A binder for this site on a bacterial DOPA-dioxygenase-like protein has to handle several kinds of chemistry at once. A loop runs out from the end of a helix, placing acidic and basic side chains, greasy patches and polar backbone groups side by side. Covering any polar group means displacing its water, a cost the new contacts must repay.

The target sequence: MNKKTDITGFHAHIYFDTVSREAAARIREGLGAKFDVRLGRWHEQRVGPHPKSMYQVAFLPHQFGEVVPWLMVNREGLDILVHPETGDDVKDHTDNSLWLGEKLPLNIEFLQRLKTI

The starting binder, a 124-residue nanobody: QVQLQESGGGLVQPGGSLRLSCAASGFTISDYGMSWVRQAPGEGREWVSGISYSSAWIDYADSVKGRFTIARDNVKNTLYLLMDSLKSDDTAVYYCAKAKGLSFGYEPGEYASWGQGTQVTVSS

The two are predicted to dock like this:
Amino acid sequence: MNKKTDITGFHAHIYFDTVSREAAARIREGLGAKFDVRLGRWHEQRVGPHPKSMYQVAFLPHQFGEVVPWLMVNREGLDILVHPETGDDVKDHTDNSLWLGEKLPLNIEFLQRLKTI
Amino acid sequence: QVQLQESGGGLVQPGGSLRLSCAASGFTISDYGMSWVRQAPGEGREWVSGISYSSAWIDYADSVKGRFTIARDNVKNTLYLLMDSLKSDDTAVYYCAKAKGLSFGYEPGEYASWGQGTQVTVSS
């Protein structure tokens, strides 16, 4: 049985390493030039459930059809996690997630611990 | 040409208030992300507050949250920073910065144009 679930926003996480840092910067500049999105801080070290360097981009549900296709064709081979904000962080990073490129190993256990505390 | 001119700085006692203004010319302020960035003596530039082109996204550095308010007057093509409850740590040159596009970022390299700055000094 499907419950009514409200999506209040989306996050995209652009993953990179030392070699691809400049590609991540080009993607970021393109997103900010073209869309009214929230560009998050650069995280050079791992934070939260993320297995490598990334930055987050937040955008609104009505922008999904513009932002995600742009990322599909402009990601320069970088892996990108796109997920909704539904209030269930575990599901949002698992069942509700969309991966562009390769699916990376998220620390889901980290998210499960935050939910119980 | 794109020009940004800050004003409204000055000497103020702790707990005081100031309103900074940034008059923009050569572009329409509501077409770009805009930010206030400050630089204390001997320090790097510190992002203070940003507003996206539509005002859908507004953010503040933790050190100023609750005390500062960014605002924009599209008719006057002017960006404002309303500063309340000023502290000595707020002493800096304050710069207005125009983003390269619709969104603001947190790093100085993400800005296309900068004003000359206005000095804010908080001392008893």

Numbering is sequential along each chain and follows no antibody scheme. At the start, the binder's CDR2 loop gathers around target Asp36, while its CDR3 loop touches residues from target Arg28 to Arg41. Each variant is made from the best design so far, called the parent, and compared with it. All structures and outcomes here are computed predictions, untested by experiment.

## Leu102 to Lys, Phe104 to Trp

With Leu102 to Lys and Phe104 to Trp, both in CDR3, predicted affinity improves. Lys102 keeps leucine's backbone hydrogen bond to target Gly32 and its contact with Phe35, and also lies against Lys34 and bonds to its backbone. Phe104 only grazes target Leu39, whereas the broader Trp104 ring rests on Arg38, a common aromatic pairing with arginine. Either mutation could supply the gain, and both carry forward.

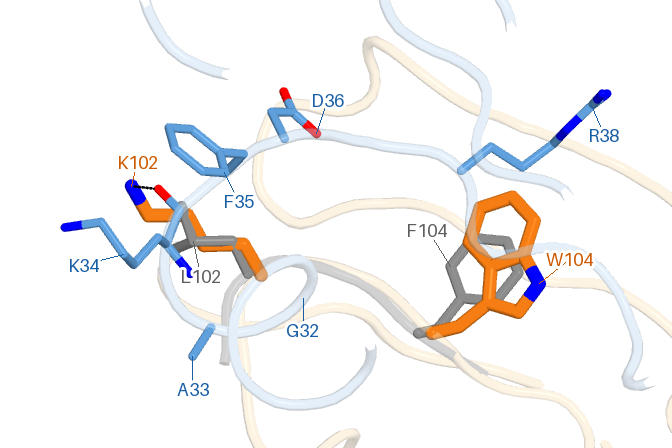
Leu102 to Lys and Phe104 to Trp, with old side chains in gray, new ones in orange, and target residues including Lys34, Phe35 and Arg38 in blue. Here and below, any dashes link polar atoms that lie close in one sampled model; the description keeps to bonds found in a majority of the models.

## Ser52 to Asn, Ser103 to Ala

For Ser52 to Asn in CDR2 with Ser103 to Ala in CDR3, the computed verdict is neutral. Asn52 preserves the hydrogen bond to target Asp36 and adds one to the Val37 backbone. Ala103 gives up serine's bonds to the target backbone at Phe35 and Val37, but settles against Gly32. The effects may be small or may cancel. The parent stays.

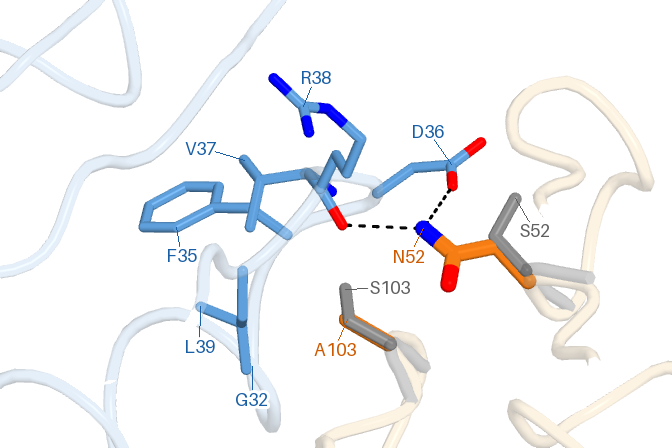
Ser52 to Asn and Ser103 to Ala beside target Gly32, Asp36 and Val37.

## Ser103 to Ala

On its own, Ser103 to Ala is predicted to outperform the parent. The hydroxyl's hydrogen bonds disappear again, but alanine keeps the backbone bond to target Gly32 and nestles among Gly32, Val37 and Leu39. A methyl group probably suits this largely nonpolar niche better than a hydroxyl. The comparison also suggests that Asn52 offsets the benefit, despite its added bond. Ala103 joins the parent.

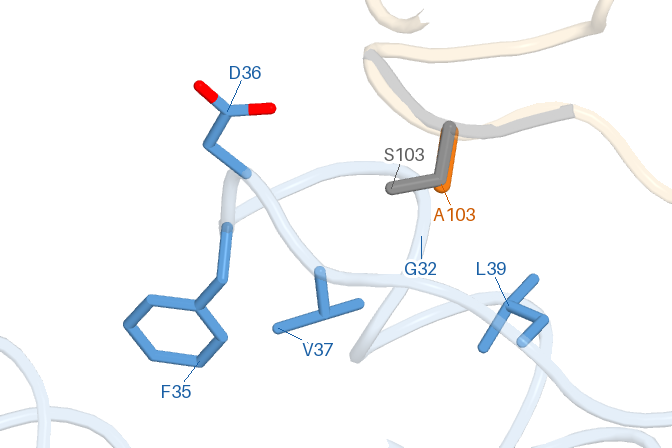
Ser103 to Ala with target Gly32, Val37 and Leu39.

## Ser52 to Arg

The binder with Ser52 to Arg is expected to bind far more weakly than the parent. Serine hydrogen-bonds to target Asp36, and arginine might seem a natural partner for that acid. However, the variant yields no reliable bound structure, so there are no new contacts to inspect. Arginine may simply be too long here. Ser52 stays.

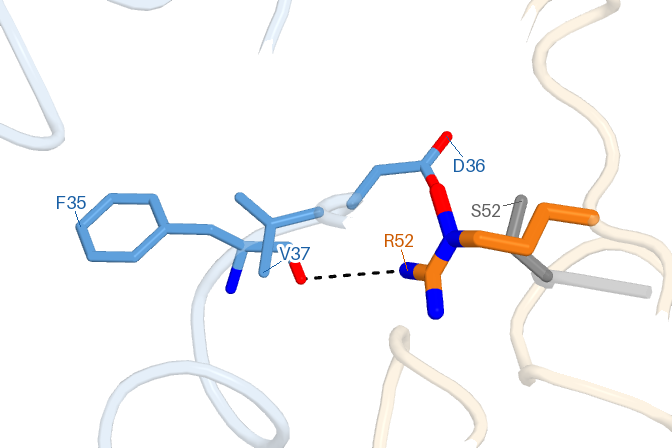
Ser52 to Arg near target Phe35, Asp36 and Val37.

## Lys102 to Trp, Glu107 to Tyr

The variant with Lys102 to Trp and Glu107 to Tyr, both in CDR3, performs far worse than the parent in the model. The binder shifts, and Trp102 leaves target Gly32, Lys34 and Phe35 for Asp36, Arg38, Phe59 and Leu60. Tyr107 meets target Arg28, Arg41 and Trp42, where glutamate only skims Trp42. Meanwhile, binder Ser52, Tyr53 and Ser54 all lose target Asp36, which may outweigh the new aromatic contacts. Neither mutation is kept.

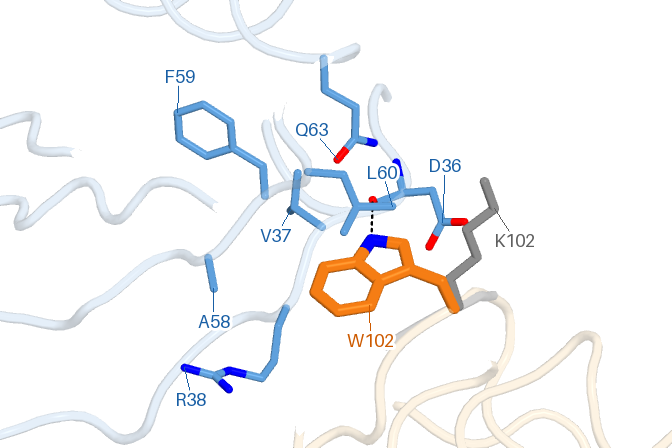
Lys102 to Trp, with the old binder laid onto the new pose, near target Asp36, Arg38, Phe59 and Leu60.

## Lys100 to Asn, Tyr106 to Asn

Introducing Lys100 to Asn and Tyr106 to Asn into CDR3 impairs predicted binding. Lys100 makes only glancing contact with target Glu29, and Asn100 has no lasting partner. Tyr106 covers target Gly40 and Arg41, while the smaller asparagine reaches only Arg41. Losing the ring is a plausible cause, though the lost charge could also matter. The parent is unchanged.

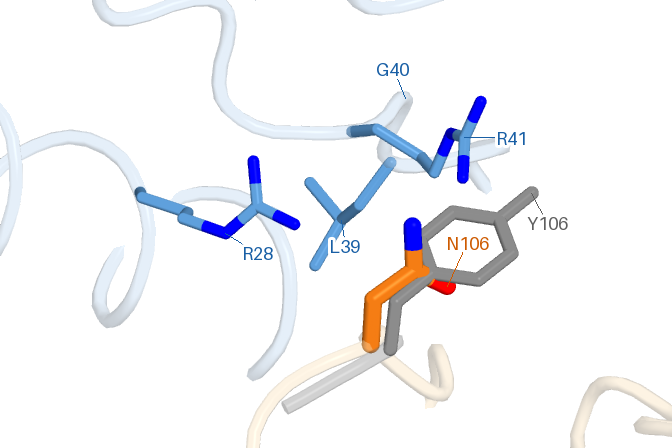
Tyr106 to Asn beside target Gly40 and Arg41.

## Tyr106 to Ala, Glu107 to Lys

With Tyr106 to Ala and Glu107 to Lys, predicted affinity falls sharply. Alanine cannot span target Gly40 and Arg41, and merely brushes the surface. Lys107 reverses a charge near the target's arginines while making only faint contact with Ala25 and Trp42. Both effects could hurt, and new packing between binder Glu110 and target Arg28 does not rescue the pair, which is dropped.

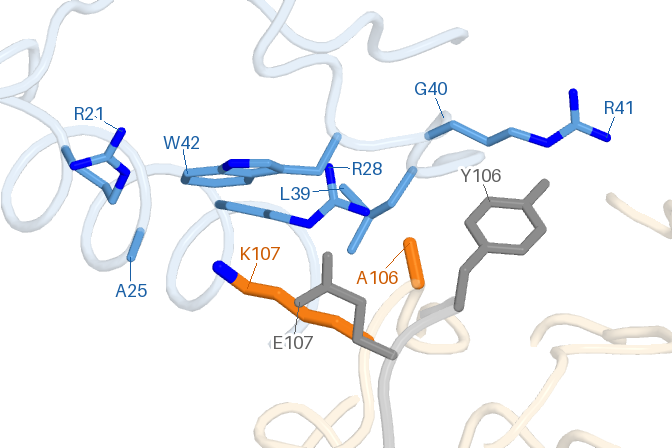
Tyr106 to Ala and Glu107 to Lys near target Ala25, Gly40, Arg41 and Trp42.

## Tyr53 to Arg, Ala103 to Thr

For Tyr53 to Arg in CDR2 with Ala103 to Thr, the computed verdict is unfavorable. Arg53 largely loses tyrosine's contact with target Asp36, although the binder's Ser54 backbone gains a bond to that acid. Thr103 bonds to the target's Val37 backbone but loses both the backbone bond and the packing at Gly32. Its branched side chain may crowd the niche, though neither mutation is isolated. Both are discarded.

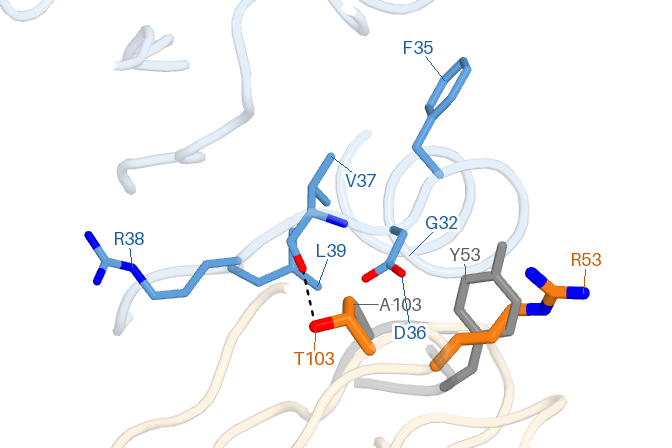
Tyr53 to Arg and Ala103 to Thr with target Gly32, Asp36 and Val37.

## Glu107 to Trp, Glu110 to Thr

Together, Glu107 to Trp and Glu110 to Thr are predicted to underperform the parent. Trp107 turns a marginal contact into packing against target Arg28 and Trp42. Further along CDR3, Thr110 forfeits glutamate's salt bridge to target Arg28 and finds no replacement. That charge pair may be worth more than the added ring, and the parent stands.

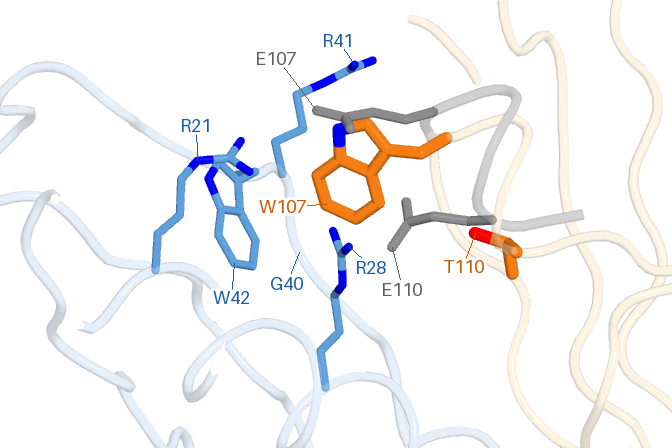
Glu107 to Trp and Glu110 to Thr near target Arg28 and Trp42.

## Tyr106 to Leu

The binder with Tyr106 to Leu is expected to bind less well than the parent. Leucine touches the same target residues, Gly40 and Arg41, so the contacts alone do not explain the loss. Glycine leaves its backbone exposed, and a flat ring may cover it better than a branched chain does. Tyr106 remains.

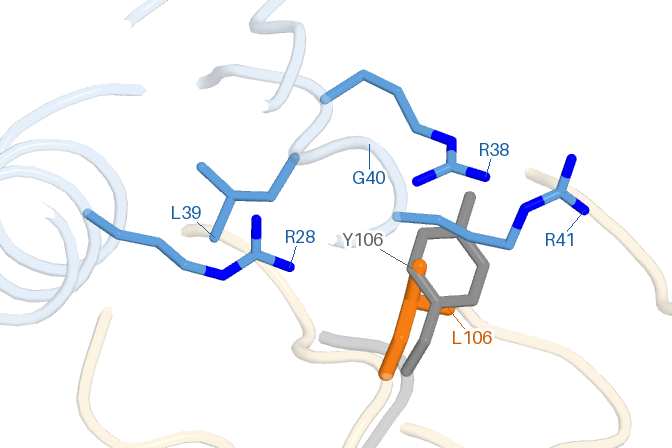
Tyr106 to Leu beside target Gly40 and Arg41.

## Ala56 to Arg, Pro108 to Asp

The variant with Ala56 to Arg in CDR2 and Pro108 to Asp in CDR3 performs on par with the parent in the model. Ala56 hardly reaches target Asp36, whereas Arg56 leans on Leu60. Position 108 has no stable target contact either way. Binder Glu107 gains a salt bridge to target Arg21, and binder Glu110 packs against target Arg28. These additions bring no clear benefit, so neither mutation carries forward.

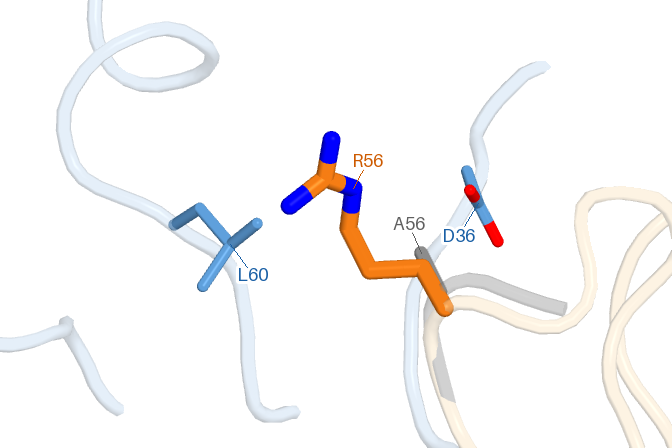
Ala56 to Arg with target Asp36 and Leu60.

## Ser54 to Lys, Gly101 to Leu

Introducing Ser54 to Lys in CDR2 and Gly101 to Leu in CDR3 severely impairs predicted binding. Despite its positive charge, Lys54 loses serine's hydrogen bond to target Asp36. Leu101 presses on the target helix at Glu29, Gly32 and Ala33, a surface glycine only skims. Binder Ala103 loses its backbone bond to target Gly32 and its contact with Val37, suggesting that the added bulk props the loop away. The parent stays.

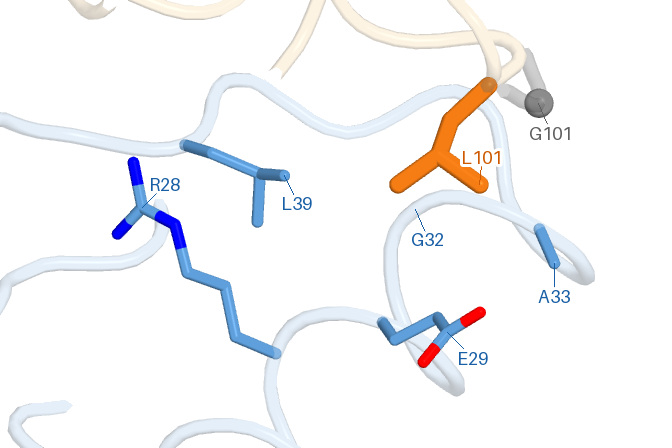
Gly101 to Leu beside target Glu29, Gly32 and Ala33.

## Lys102 to Leu, Trp104 to Phe

With Lys102 to Leu and Trp104 to Phe, which restore the starting residues, predicted affinity declines. Leu102 retains target Gly32 and Phe35 but trades Lys34 for Ala33, and Phe104 loses target Arg38. The lysine and tryptophan pair is thus favored with Ala103 present too, and is retained, although their separate contributions remain unknown.

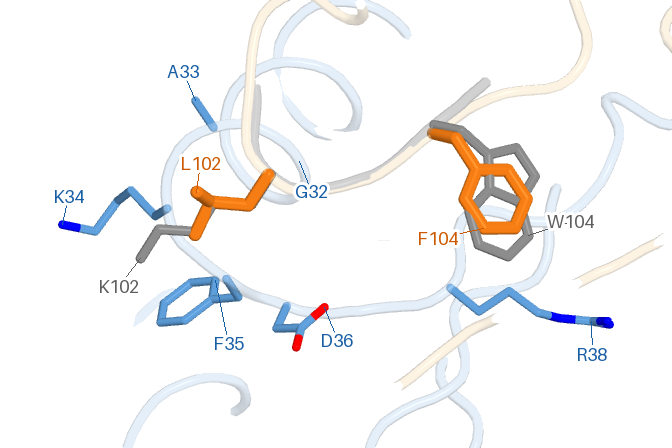
Lys102 to Leu and Trp104 to Phe near target Ala33, Lys34, Phe35 and Arg38.

## Lys102 to Gly

For Lys102 to Gly, the computed verdict is strongly unfavorable. The backbone bond to target Gly32 survives, but the contacts with Lys34 and Phe35 vanish. This position seems to need a side chain resting against the end of the target helix, and glycine may also make CDR3 floppier. Lys102 stays.

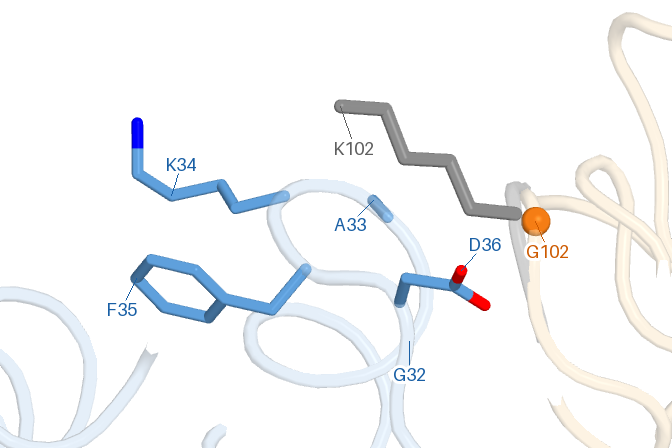
Lys102 to Gly with target Gly32, Lys34 and Phe35.

## Trp57 to Arg, Tyr106 to Trp

Together, Trp57 to Arg and Tyr106 to Trp are predicted to fall far behind the parent. In CDR2, Trp57 spans the target from Asp36 to Arg38 and from Ala58 to Leu60. Arginine bonds to the backbone there but loses packing on target Asp36, Ala58 and Leu60, and brings a like charge beside Arg38. Trp106 keeps tyrosine's contacts and adds a bond to the target's Leu39 backbone, making position 57 the likelier cause. Neither is kept.

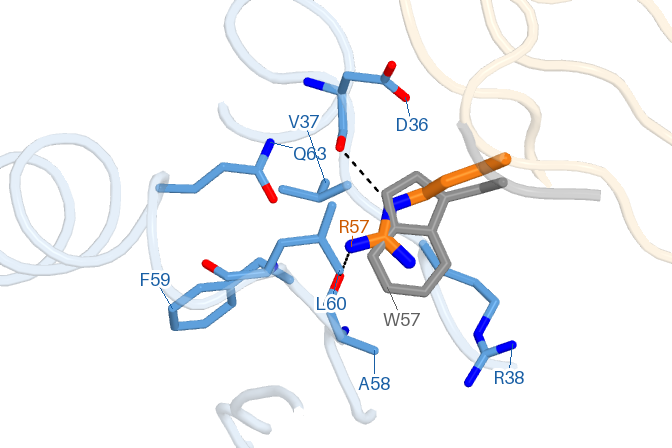
Trp57 to Arg among target Asp36, Arg38, Ala58 and Leu60.

## Tyr53 to Ala, Glu107 to Tyr

The binder with Tyr53 to Ala and Glu107 to Tyr is predicted to outbind the parent. The ring at 53 no longer rests on target Asp36, and the backbones of binder Ala53 and Ser54 now hydrogen-bond to that acid. Tyr107, replacing a scarcely engaged glutamate, lies against target Arg41 and Trp42 and bonds to the Trp42 backbone. Binder Lys102 exchanges target Lys34 for Asp36, so the Lys34 contacts appear dispensable. Either mutation may drive the gain, and both join the parent.

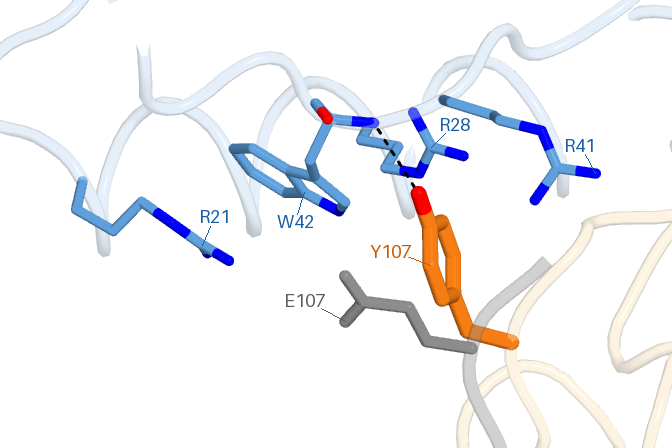
Glu107 to Tyr beside target Arg41 and Trp42.

## Ala56 to Val

The Ala56 to Val variant performs about as well as the parent in the model. Valine firms up alanine's faint contact with target Leu60, but the binder's Ala53 backbone loses its bond to target Asp36. The trade appears roughly even, and Ala56 remains.

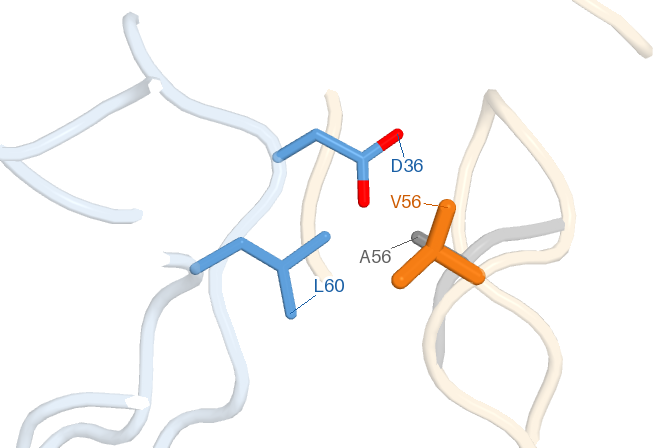
Ala56 to Val with target Asp36 and Leu60.

## Trp57 to Met, Gly101 to Phe

Introducing Trp57 to Met and Gly101 to Phe greatly weakens predicted binding. Methionine preserves some packing but loses target Ala58 and Asp36, including the hydrogen bond to the Asp36 backbone. Phe101 puts bulk against target Glu29, Gly32 and Ala33, and binder Lys102 loses target Asp36. A poorer fit at 57, crowding at 101, or both could be responsible. The pair is dropped.

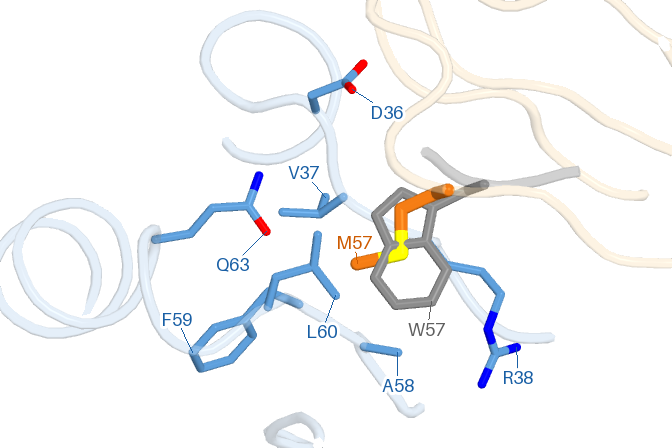
Trp57 to Met among target Asp36, Arg38, Ala58 and Leu60.

## What this target wants

The best design combines Tyr53 to Ala, Leu102 to Lys, Ser103 to Ala, Phe104 to Trp and Glu107 to Tyr. It is predicted to bind far better than the starting nanobody, and its interface is modelled with confidence.

Its sequence: QVQLQESGGGLVQPGGSLRLSCAASGFTISDYGMSWVRQAPGEGREWVSGISASSAWIDYADSVKGRFTIARDNVKNTLYLLMDSLKSDDTAVYYCAKAKGKAWGYYPGEYASWGQGTQVTVSS

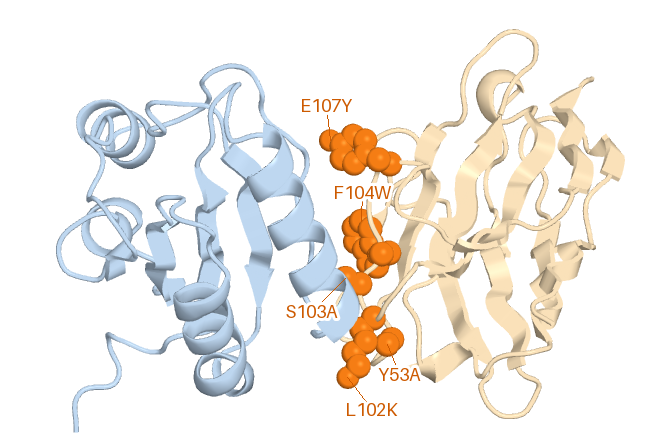
The final complex, with the target in pale blue, the binder in pale orange and side chains that differ from the start as orange spheres.

In the binder's CDR2, the predictions favor small residues around target Asp36: Ser52, Ala53 and Ser54 offer it hydroxyl and backbone hydrogen bonds. Beside them, the broad ring of Trp57 bridges the target's loop and neighboring strand. Position 56 tolerates larger side chains with no evident reward.

In CDR3, they favor backbone bonds from positions 102 and 103 to target Gly32, with a small nonpolar alanine at 103. Lys102 against target Phe35 and Trp104 against target Arg38 are supported as a pair. Tyrosines at 106 and 107 cover the target from Gly40 to Trp42, and an acidic Glu110 pairs with target Arg28.

The predictions argue directly against arginine at 52, glycine at 102 and leucine at 106. With less certainty, because the mutations come in pairs, they also discourage long basic residues at 53 and 54, bulk at 101, tryptophan at 102, branching at 103, and replacing Trp57 or Glu110. Added packing appears to help only when the hydrogen bonds to target Asp36 and Gly32 stay in place.